# Editing a minibinder against a right-handed beta helix protein

The target is a bacterial right-handed beta helix domain-containing protein.

Target sequence: MIQNNVFYDNVRPLSISVAFALDDSNTFHNPEAATETNTYNGIFVESINHISAHIAWDETEVAFVIDDNDFWVNSGASLTLGDDVALKFRPDSVMLLEDGTSQLIVAGGVNDKESSVVFTSYKDDSVKGDTNADGAATTPATGDWGGIYDDTADAPYYLSWSNIYYDELH

Starting binder sequence: MSITIHSQNPKEKTVTVDVDGKEKTAEKPEKPEKPGEVNTTEVEVKDVVVEVKNRDGKLDIKVFPKSER

Modelled complex:
Amino acid sequence: MIQNNVFYDNVRPLSISVAFALDDSNTFHNPEAATETNTYNGIFVESINHISAHIAWDETEVAFVIDDNDFWVNSGASLTLGDDVALKFRPDSVMLLEDGTSQLIVAGGVNDKESSVVFTSYKDDSVKGDTNADGAATTPATGDWGGIYDDTADAPYYLSWSNIYYDELH
Amino acid sequence: MSITIHSQNPKEKTVTVDVDGKEKTAEKPEKPEKPGEVNTTEVEVKDVVVEVKNRDGKLDIKVFPKSER
């Protein structure tokens, strides 16, 4: 569990392996001057491995940034996302749920499309701020990232939840 | 497992990594003398590695397990 940290005046304040959980106790600004943040103010997920354990991400101040064509929840593993957590996907990134023992758990339940969790494009500055540090230079669009591929049931499909934005379907 | 990275304050000259009550302290990397260079400090505590890079006077902080090095 990465917890109780204060990150400000950095370029990339935190890059993590998928092996690590986070609670909501970290701060991504100067406590003495809240406008003093980080250049790319996000948690960058730089994994060479899939999620192979039960991992919880509960940090809400900044988005988790996914830059991986192979962002998988392996067989027997789970990713749990707390209230108001946001994931941003860099171009061509895809999330995969490997089989019927893989779990993506969002606040309000897996089947609750009205969850406060958001899955969107790295270009989406309306969610957790200007994480890609480009101001208004880019605009999110349908097809920005690959979406969430659910291979947990009889026939695999891409999730069509109402809180998924700017993937191939939205 | 509890991982705390003390002294992320930019004015602090050191970084302290604490993993389950075991801790190590190292000096933060200084700004490189030449453009395009990167100075790196790694702190390893148990099976956790914290890598701190200084590219142009500011830091990138990365946390990964020793097995992913």

All structures and outcomes here come from computed predictions, not from measurements.

## Design 1: K62N

Binder K62, in strand 6, rests against target S15 and forms a salt bridge with target E46. The K62N substitution is predicted to reduce affinity for the target. Asparagine keeps the S15 contact but, being short and neutral, loses the salt bridge. That loss probably outweighs a new hydrogen bond from binder T4 to the backbone of target Q3. The starting sequence remains the working design.

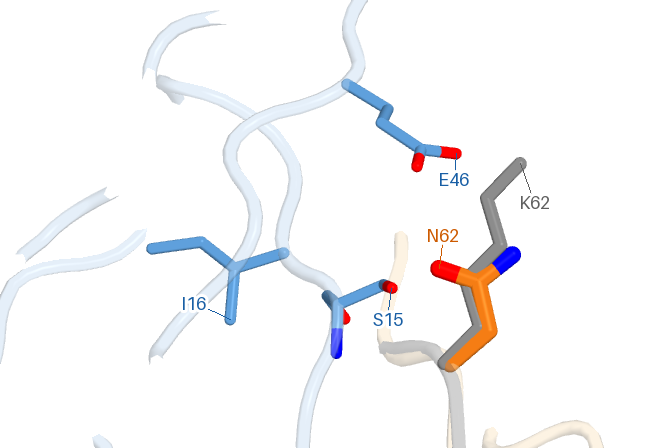
K62N is shown with the old side chain in gray, the new one in orange, and target S15, I16 and E46 in blue. The close-ups each come from a single predicted structure, whose polar contacts are dashed; the description keeps to bonds found in a majority of the models.

## Design 2: L59Y

Binder L59, also in strand 6, shares a backbone hydrogen bond with target V11. In the model, L59Y appears to improve binding. Tyrosine keeps that bond and adds no other, so the contacts do not explain the gain. L59Y is carried forward.

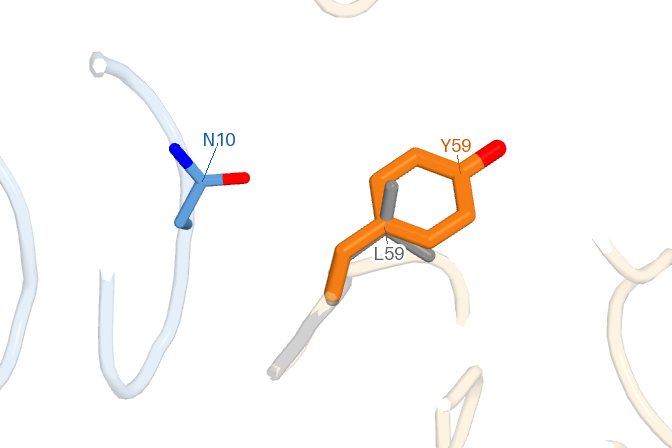
L59Y is shown beside target N10.

## Design 3: M1E, E37D and K62R

Binder M1 pairs its backbone with target M1, while binder loop residue E37 has no lasting target contact. In the working design, K62 touches only target S15. With these three edits, binding is expected to increase.

The contacts at positions 1 and 37 are unchanged, but R62 lies against target S15 and E46 and forms a salt bridge with the latter. Arginine's long, positive side chain is a plausible cause, although this design cannot separate the edits. All three enter the working design.

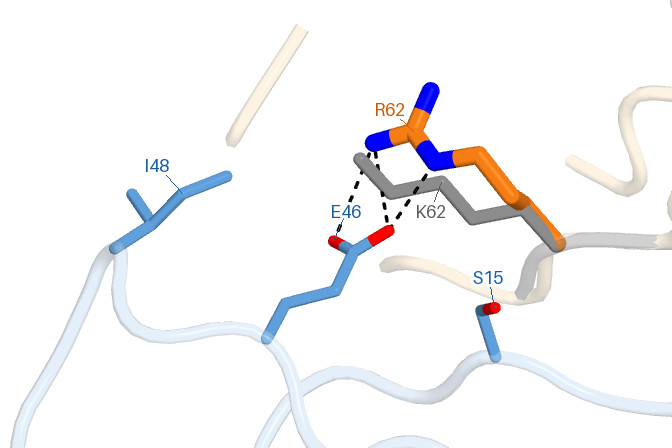
K62R is shown with target S15, E46 and I48.

## Design 4: S2K, Q8T and P10D

Binder S2, in strand 1, grazes target M1 and Q3. In the following loop, Q8 contacts target V6 and F7, and P10 contacts target Y8 and D9. The prediction is that these edits leave binding about unchanged.

K2 now leans on target Q3, and T8 gains hydrogen bonds to target V6, Y8 and N10. However, D10 puts a negative charge beside target D9, which loses its salt bridge to binder K58. Gains and losses may cancel, and the edits are not kept.

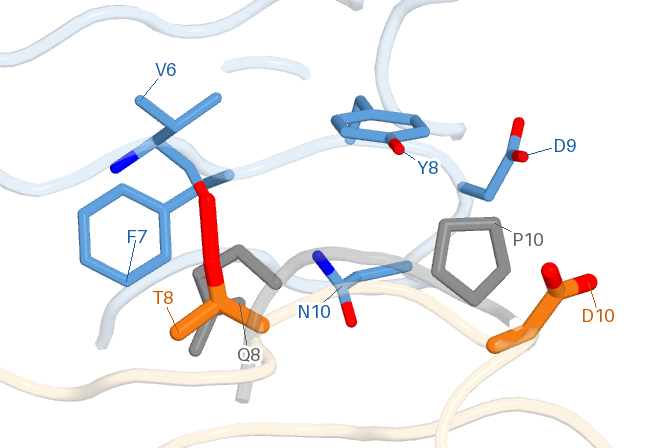
Q8T and P10D are shown with target V6, F7, Y8, D9 and N10.

## Design 5: Q8E

This edit places a charge where binder Q8 meets target V6 and F7. Checked in silico, Q8E looks like a wash. Glutamate retains the V6 contact and trades the F7 contact for a hydrogen bond from its backbone to target Y8, perhaps an even exchange. Q8 stays.

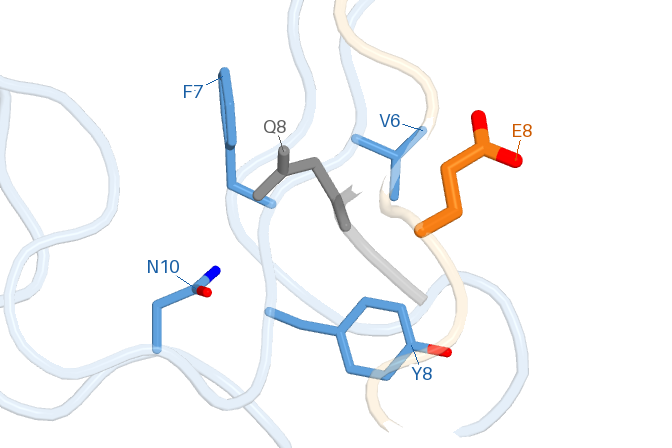
Q8E is shown with target V6, F7, Y8 and N10.

## Design 6: I3P, Q8K and Y59F

Binder I3, in strand 1, pairs with the backbone of target M1 and Q3 and nestles against target I2 and F20. Q8 touches target V6 and F7, and Y59 pairs with target V11. The three substitutions are predicted to reduce affinity greatly.

The binder shifts, pairing P3 and I5 with target V6 and losing its bond to target M1. K8 meets target D9 and E36, while F59 keeps its backbone bond. Proline lacks the amide hydrogen used in strand pairing, which makes I3P a likely but unproven cause. None of the edits is kept.

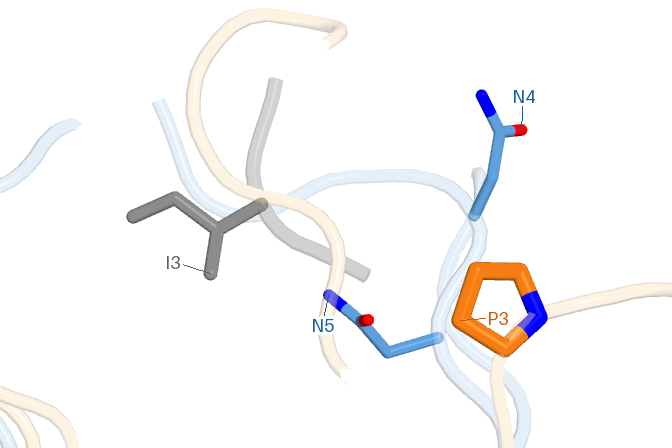
I3P is shown near target N4 and N5, with the old binder laid onto the new pose.

## Design 7: T4I

Binder T4, in strand 1, has only glancing contact with target Q3, N4 and N5. T4I appears to have essentially no effect on modelled binding. Isoleucine touches the same residues just as lightly, so its extra hydrophobic surface probably goes unused. T4 stays.

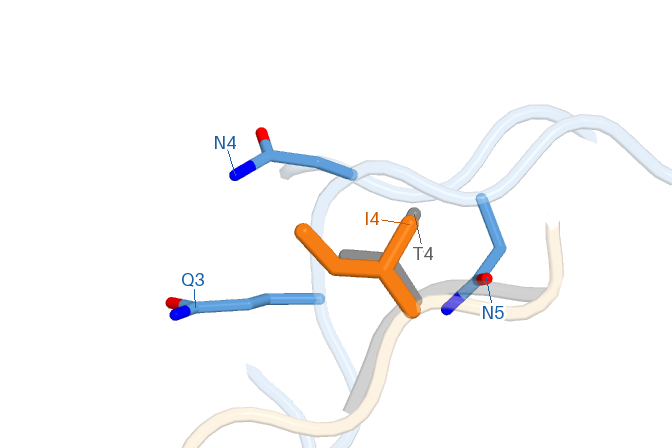
T4I is shown with target Q3, N4 and N5.

## Design 8: E1M, P10D and Y59A

Binder E1 and Y59 make backbone bonds to target M1 and V11, respectively, and P10 rests on target Y8 and D9. With these edits, binding is expected to decrease relative to the working design.

Both backbone bonds survive, but D10 has no stable contact and binder Q8 leaves target F7. The looser loop may be responsible, as may removal of the tyrosine favored in design 2. The edits cannot be disentangled here, and all are dropped.

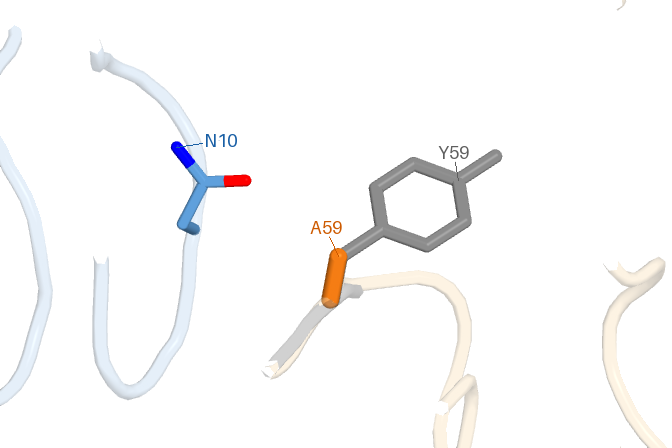
Y59A is shown beside target N10.

## Design 9: Q8S, A26G and R62Y

Binder Q8 touches target V6 and F7, A26 in strand 3 has no regular target partner, and R62 engages target S15 and E46. The prediction is that this combination weakens binding sharply.

S8 keeps the F7 contact and hydrogen-bonds to target V6 and N10, but Y62 loses the salt bridge and binder P10 leaves target Y8. The missing charge pair probably contributes, and a flexible glycine may also destabilize strand 3. The working design is unchanged.

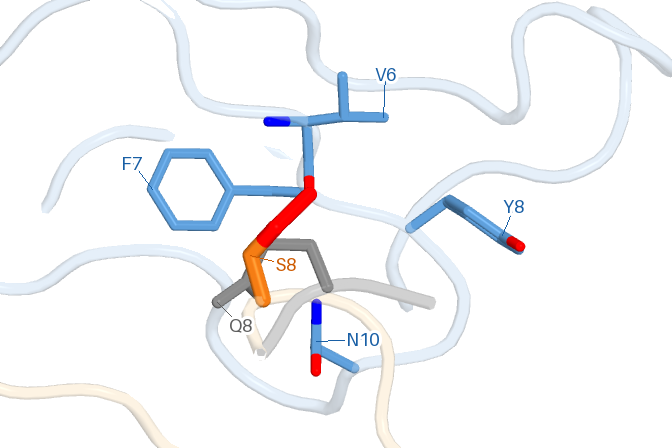
Q8S is shown with target V6, F7, Y8 and N10.

## Design 10: N9W, I61E and P65L

In the binder's loops, N9 hydrogen-bonds to target Y8 and P65 touches target F20. I61, in strand 6, lies against target F7 and pairs with the backbone of target R12 and S15. Checked in silico, these edits look like a severe downgrade.

The binder cannot be placed reliably, so its new contacts are unknown. Burying glutamate against a phenylalanine ring could be costly, though either bulky loop edit might also interfere. All three are discarded.

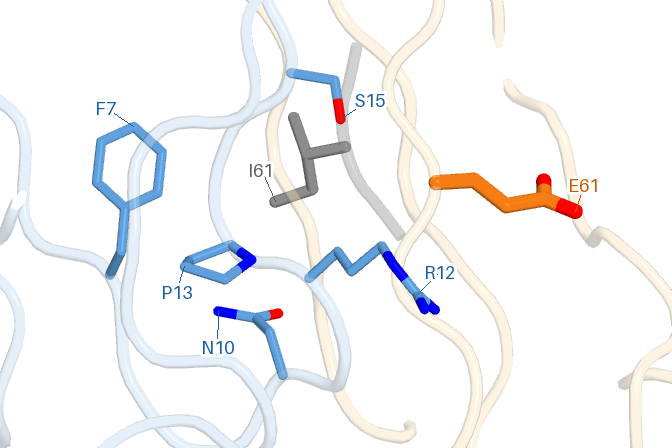
I61E is shown with target F7, N10, R12, P13 and S15, with the variant laid onto the earlier design's pose.

## Design 11: R62A

Binder R62 contacts target S15 and pairs its charge with target E46. The R62A substitution is predicted to reduce affinity. Alanine only brushes S15 and cannot reach E46, although binder P65 gains contact with target S17. Together with the asparagine and tyrosine designs, this suggests that position 62 needs a long, positive side chain. R62 stays.

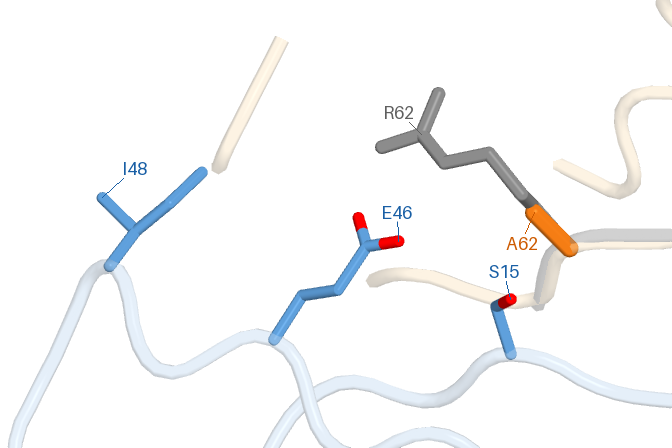
R62A is shown with target S15, E46 and I48.

## Design 12: P10W

Binder loop residue P10 sits against target Y8 and D9. In the model, P10W appears to impair binding. Tryptophan keeps only the Y8 contact, and binder Q8 loses its hold on target F7. The compact, rigid proline may shape this loop in a way the large aromatic residue cannot. P10 is retained.

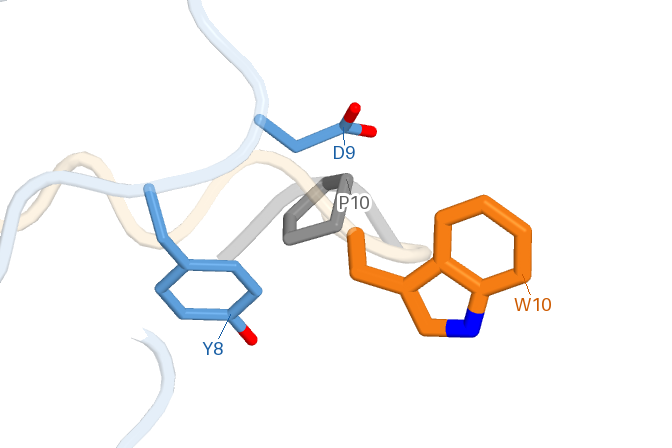
P10W is shown with target Y8 and D9.

## Design 13: K58R

Binder K58, in the loop before strand 6, forms a salt bridge with target D9. With K58R, binding is expected to stay about level with the working design. Arginine preserves the bridge, touches target V11, and hydrogen-bonds to target T39 and the backbone of target N10. The shared positive charge may matter more than these additions. K58 stays.

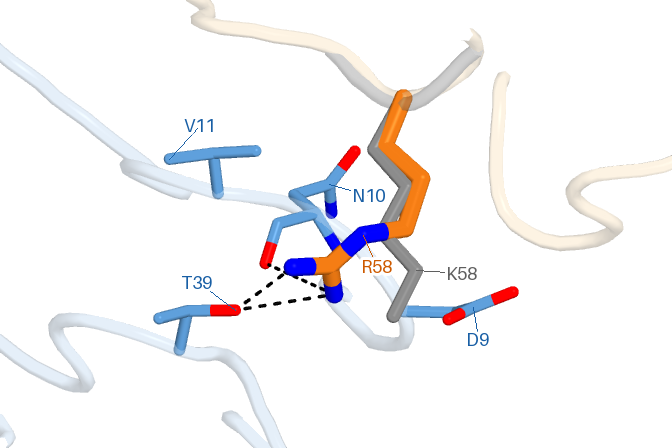
K58R is shown with target D9, N10, V11 and T39.

## Design 14: I3E, D60A and V63M

Binder I3 and V63 meet target I2 and F20 from strands 1 and 6, and both make backbone bonds to the target. Binder D60 hydrogen-bonds to the backbone of target R12. The prediction is that these edits weaken binding greatly.

No dependable arrangement of the complex emerges. Plausibly, the hydrophobic patch tolerates neither glutamate's charge nor methionine's length, and alanine cannot supply aspartate's hydrogen bond. Their separate effects are unknown, and none is kept.

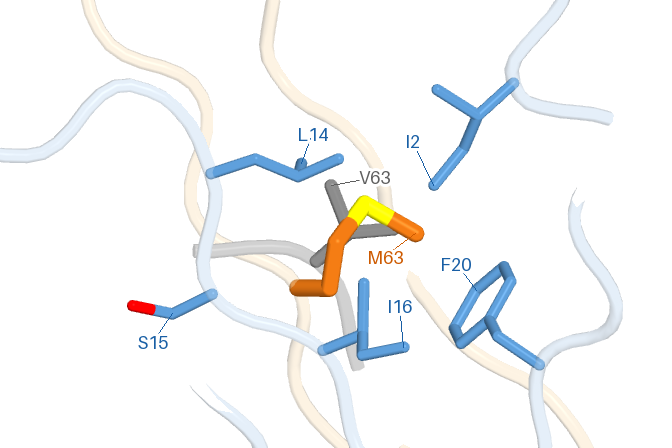
V63M is shown with target I2, L14, S15, I16 and F20.

## Design 15: S7M

Binder S7 lies in the loop after strand 1 and has no persistent target contact. Checked in silico, S7M looks like an upgrade.

Methionine has no lasting contact either. Its neighbor Q8, however, gains packing and hydrogen bonds with target Y8, while binder P10 releases target Y8 and D9. The benefit may therefore be indirect, arising from a rearranged loop. S7M joins the working design.

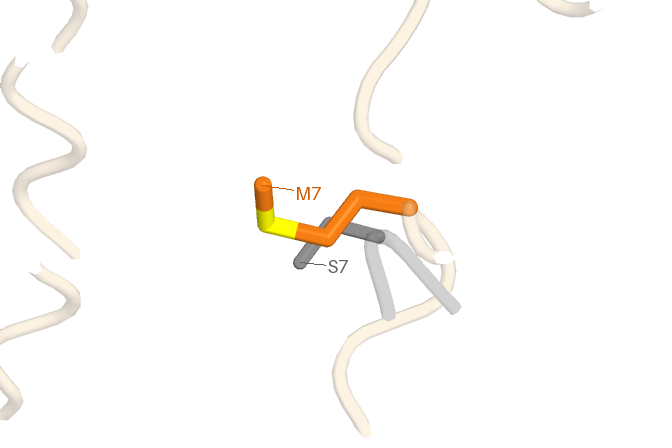
S7M is shown with no target residue near enough to be drawn.

## Design 16: E68Y

Binder E68, near the C terminus, hydrogen-bonds to target S17 and N49. The E68Y substitution is predicted to be roughly neutral for affinity. Tyrosine lies against both residues but bonds only to N49. Elsewhere, binder D60 gains packing with target R12, and binder T4 loses its bond to target Q3. Added packing may offset the lost bonds. E68 stays.

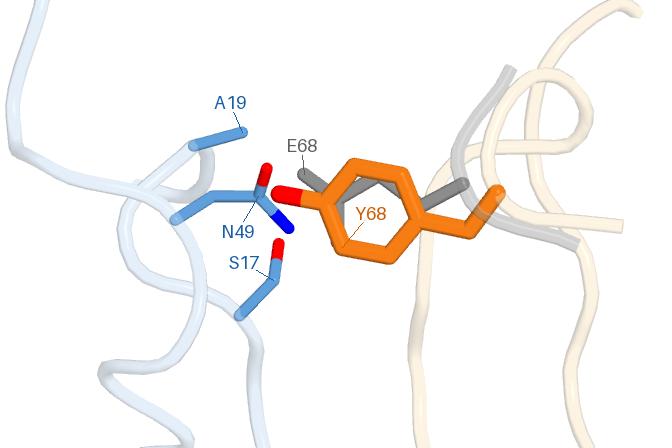
E68Y is shown with target S17, A19 and N49.

## Design 17: I3A

Binder I3 fits against target I2 and F20, and its backbone bonds to target M1, Q3 and N5. I3A appears to impair modelled binding. Alanine keeps only the M1 bond. Binder S2 and T4 also lose their bonds to target Q3, and binder Q8 leaves target F7, although P10 regains target Y8. Isoleucine's hydrophobic bulk probably holds strand 1 in position for pairing. I3 is retained.

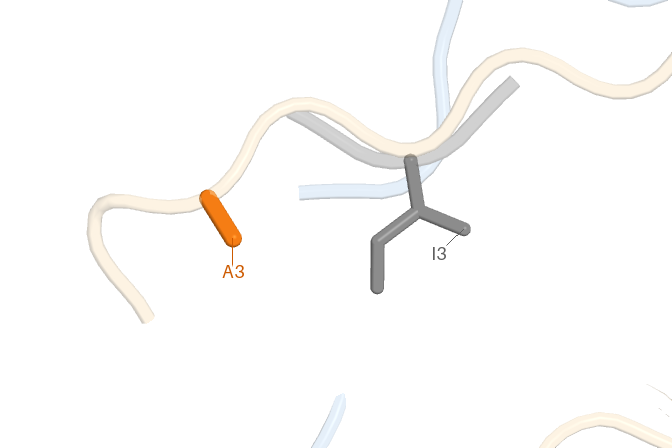
I3A is shown with the old binder laid onto the new pose and no target residue near enough to be drawn.

## The final design

The best overall is design 15, which carries M1E, S7M, E37D, L59Y and K62R. It is predicted to bind far better than the starting binder, and its interface is modelled with confidence.

Final binder sequence: ESITIHMQNPKEKTVTVDVDGKEKTAEKPEKPEKPGDVNTTEVEVKDVVVEVKNRDGKYDIRVFPKSER

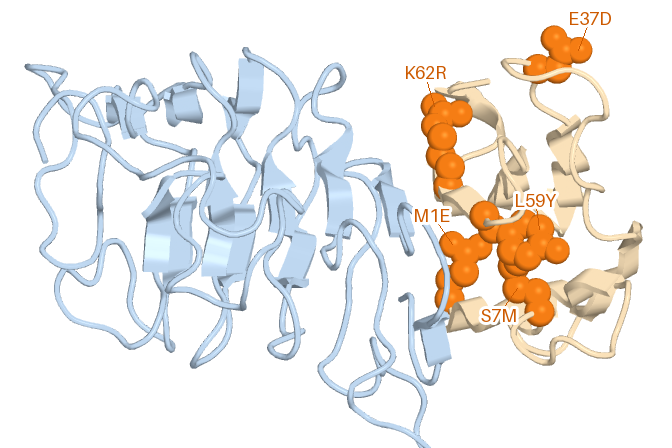
The final complex has the target in pale blue, the binder in pale orange, and side chains that differ from the start as orange spheres.

## What this target wants from a binder

The predictions favor a binder that pairs strands 1 and 6 with the target backbone and supports that pairing with hydrophobic side chains. Binder I3 and V63 cover target I2 and F20, V48 and P65 add to the F20 contact, and I61 meets target F7. Of these, only I3 is tested by a single edit.

Around this core, the predictions favor a long, positive residue at binder position 62, facing target E46. Lysine and arginine serve about equally at position 58, facing target D9. Tyrosine at 59 and methionine at 7 help without new contacts of their own, and proline is preferred over tryptophan at 10. Positions 4, 8 and 68 each tolerate the single edit tried.

The predictions argue against shrinking I3 to alanine or removing the charge at 62. Less directly, because the evidence comes from combined edits, they also disfavor proline within the paired part of strand 1 and acidic residues at the hydrophobic positions 3 and 61.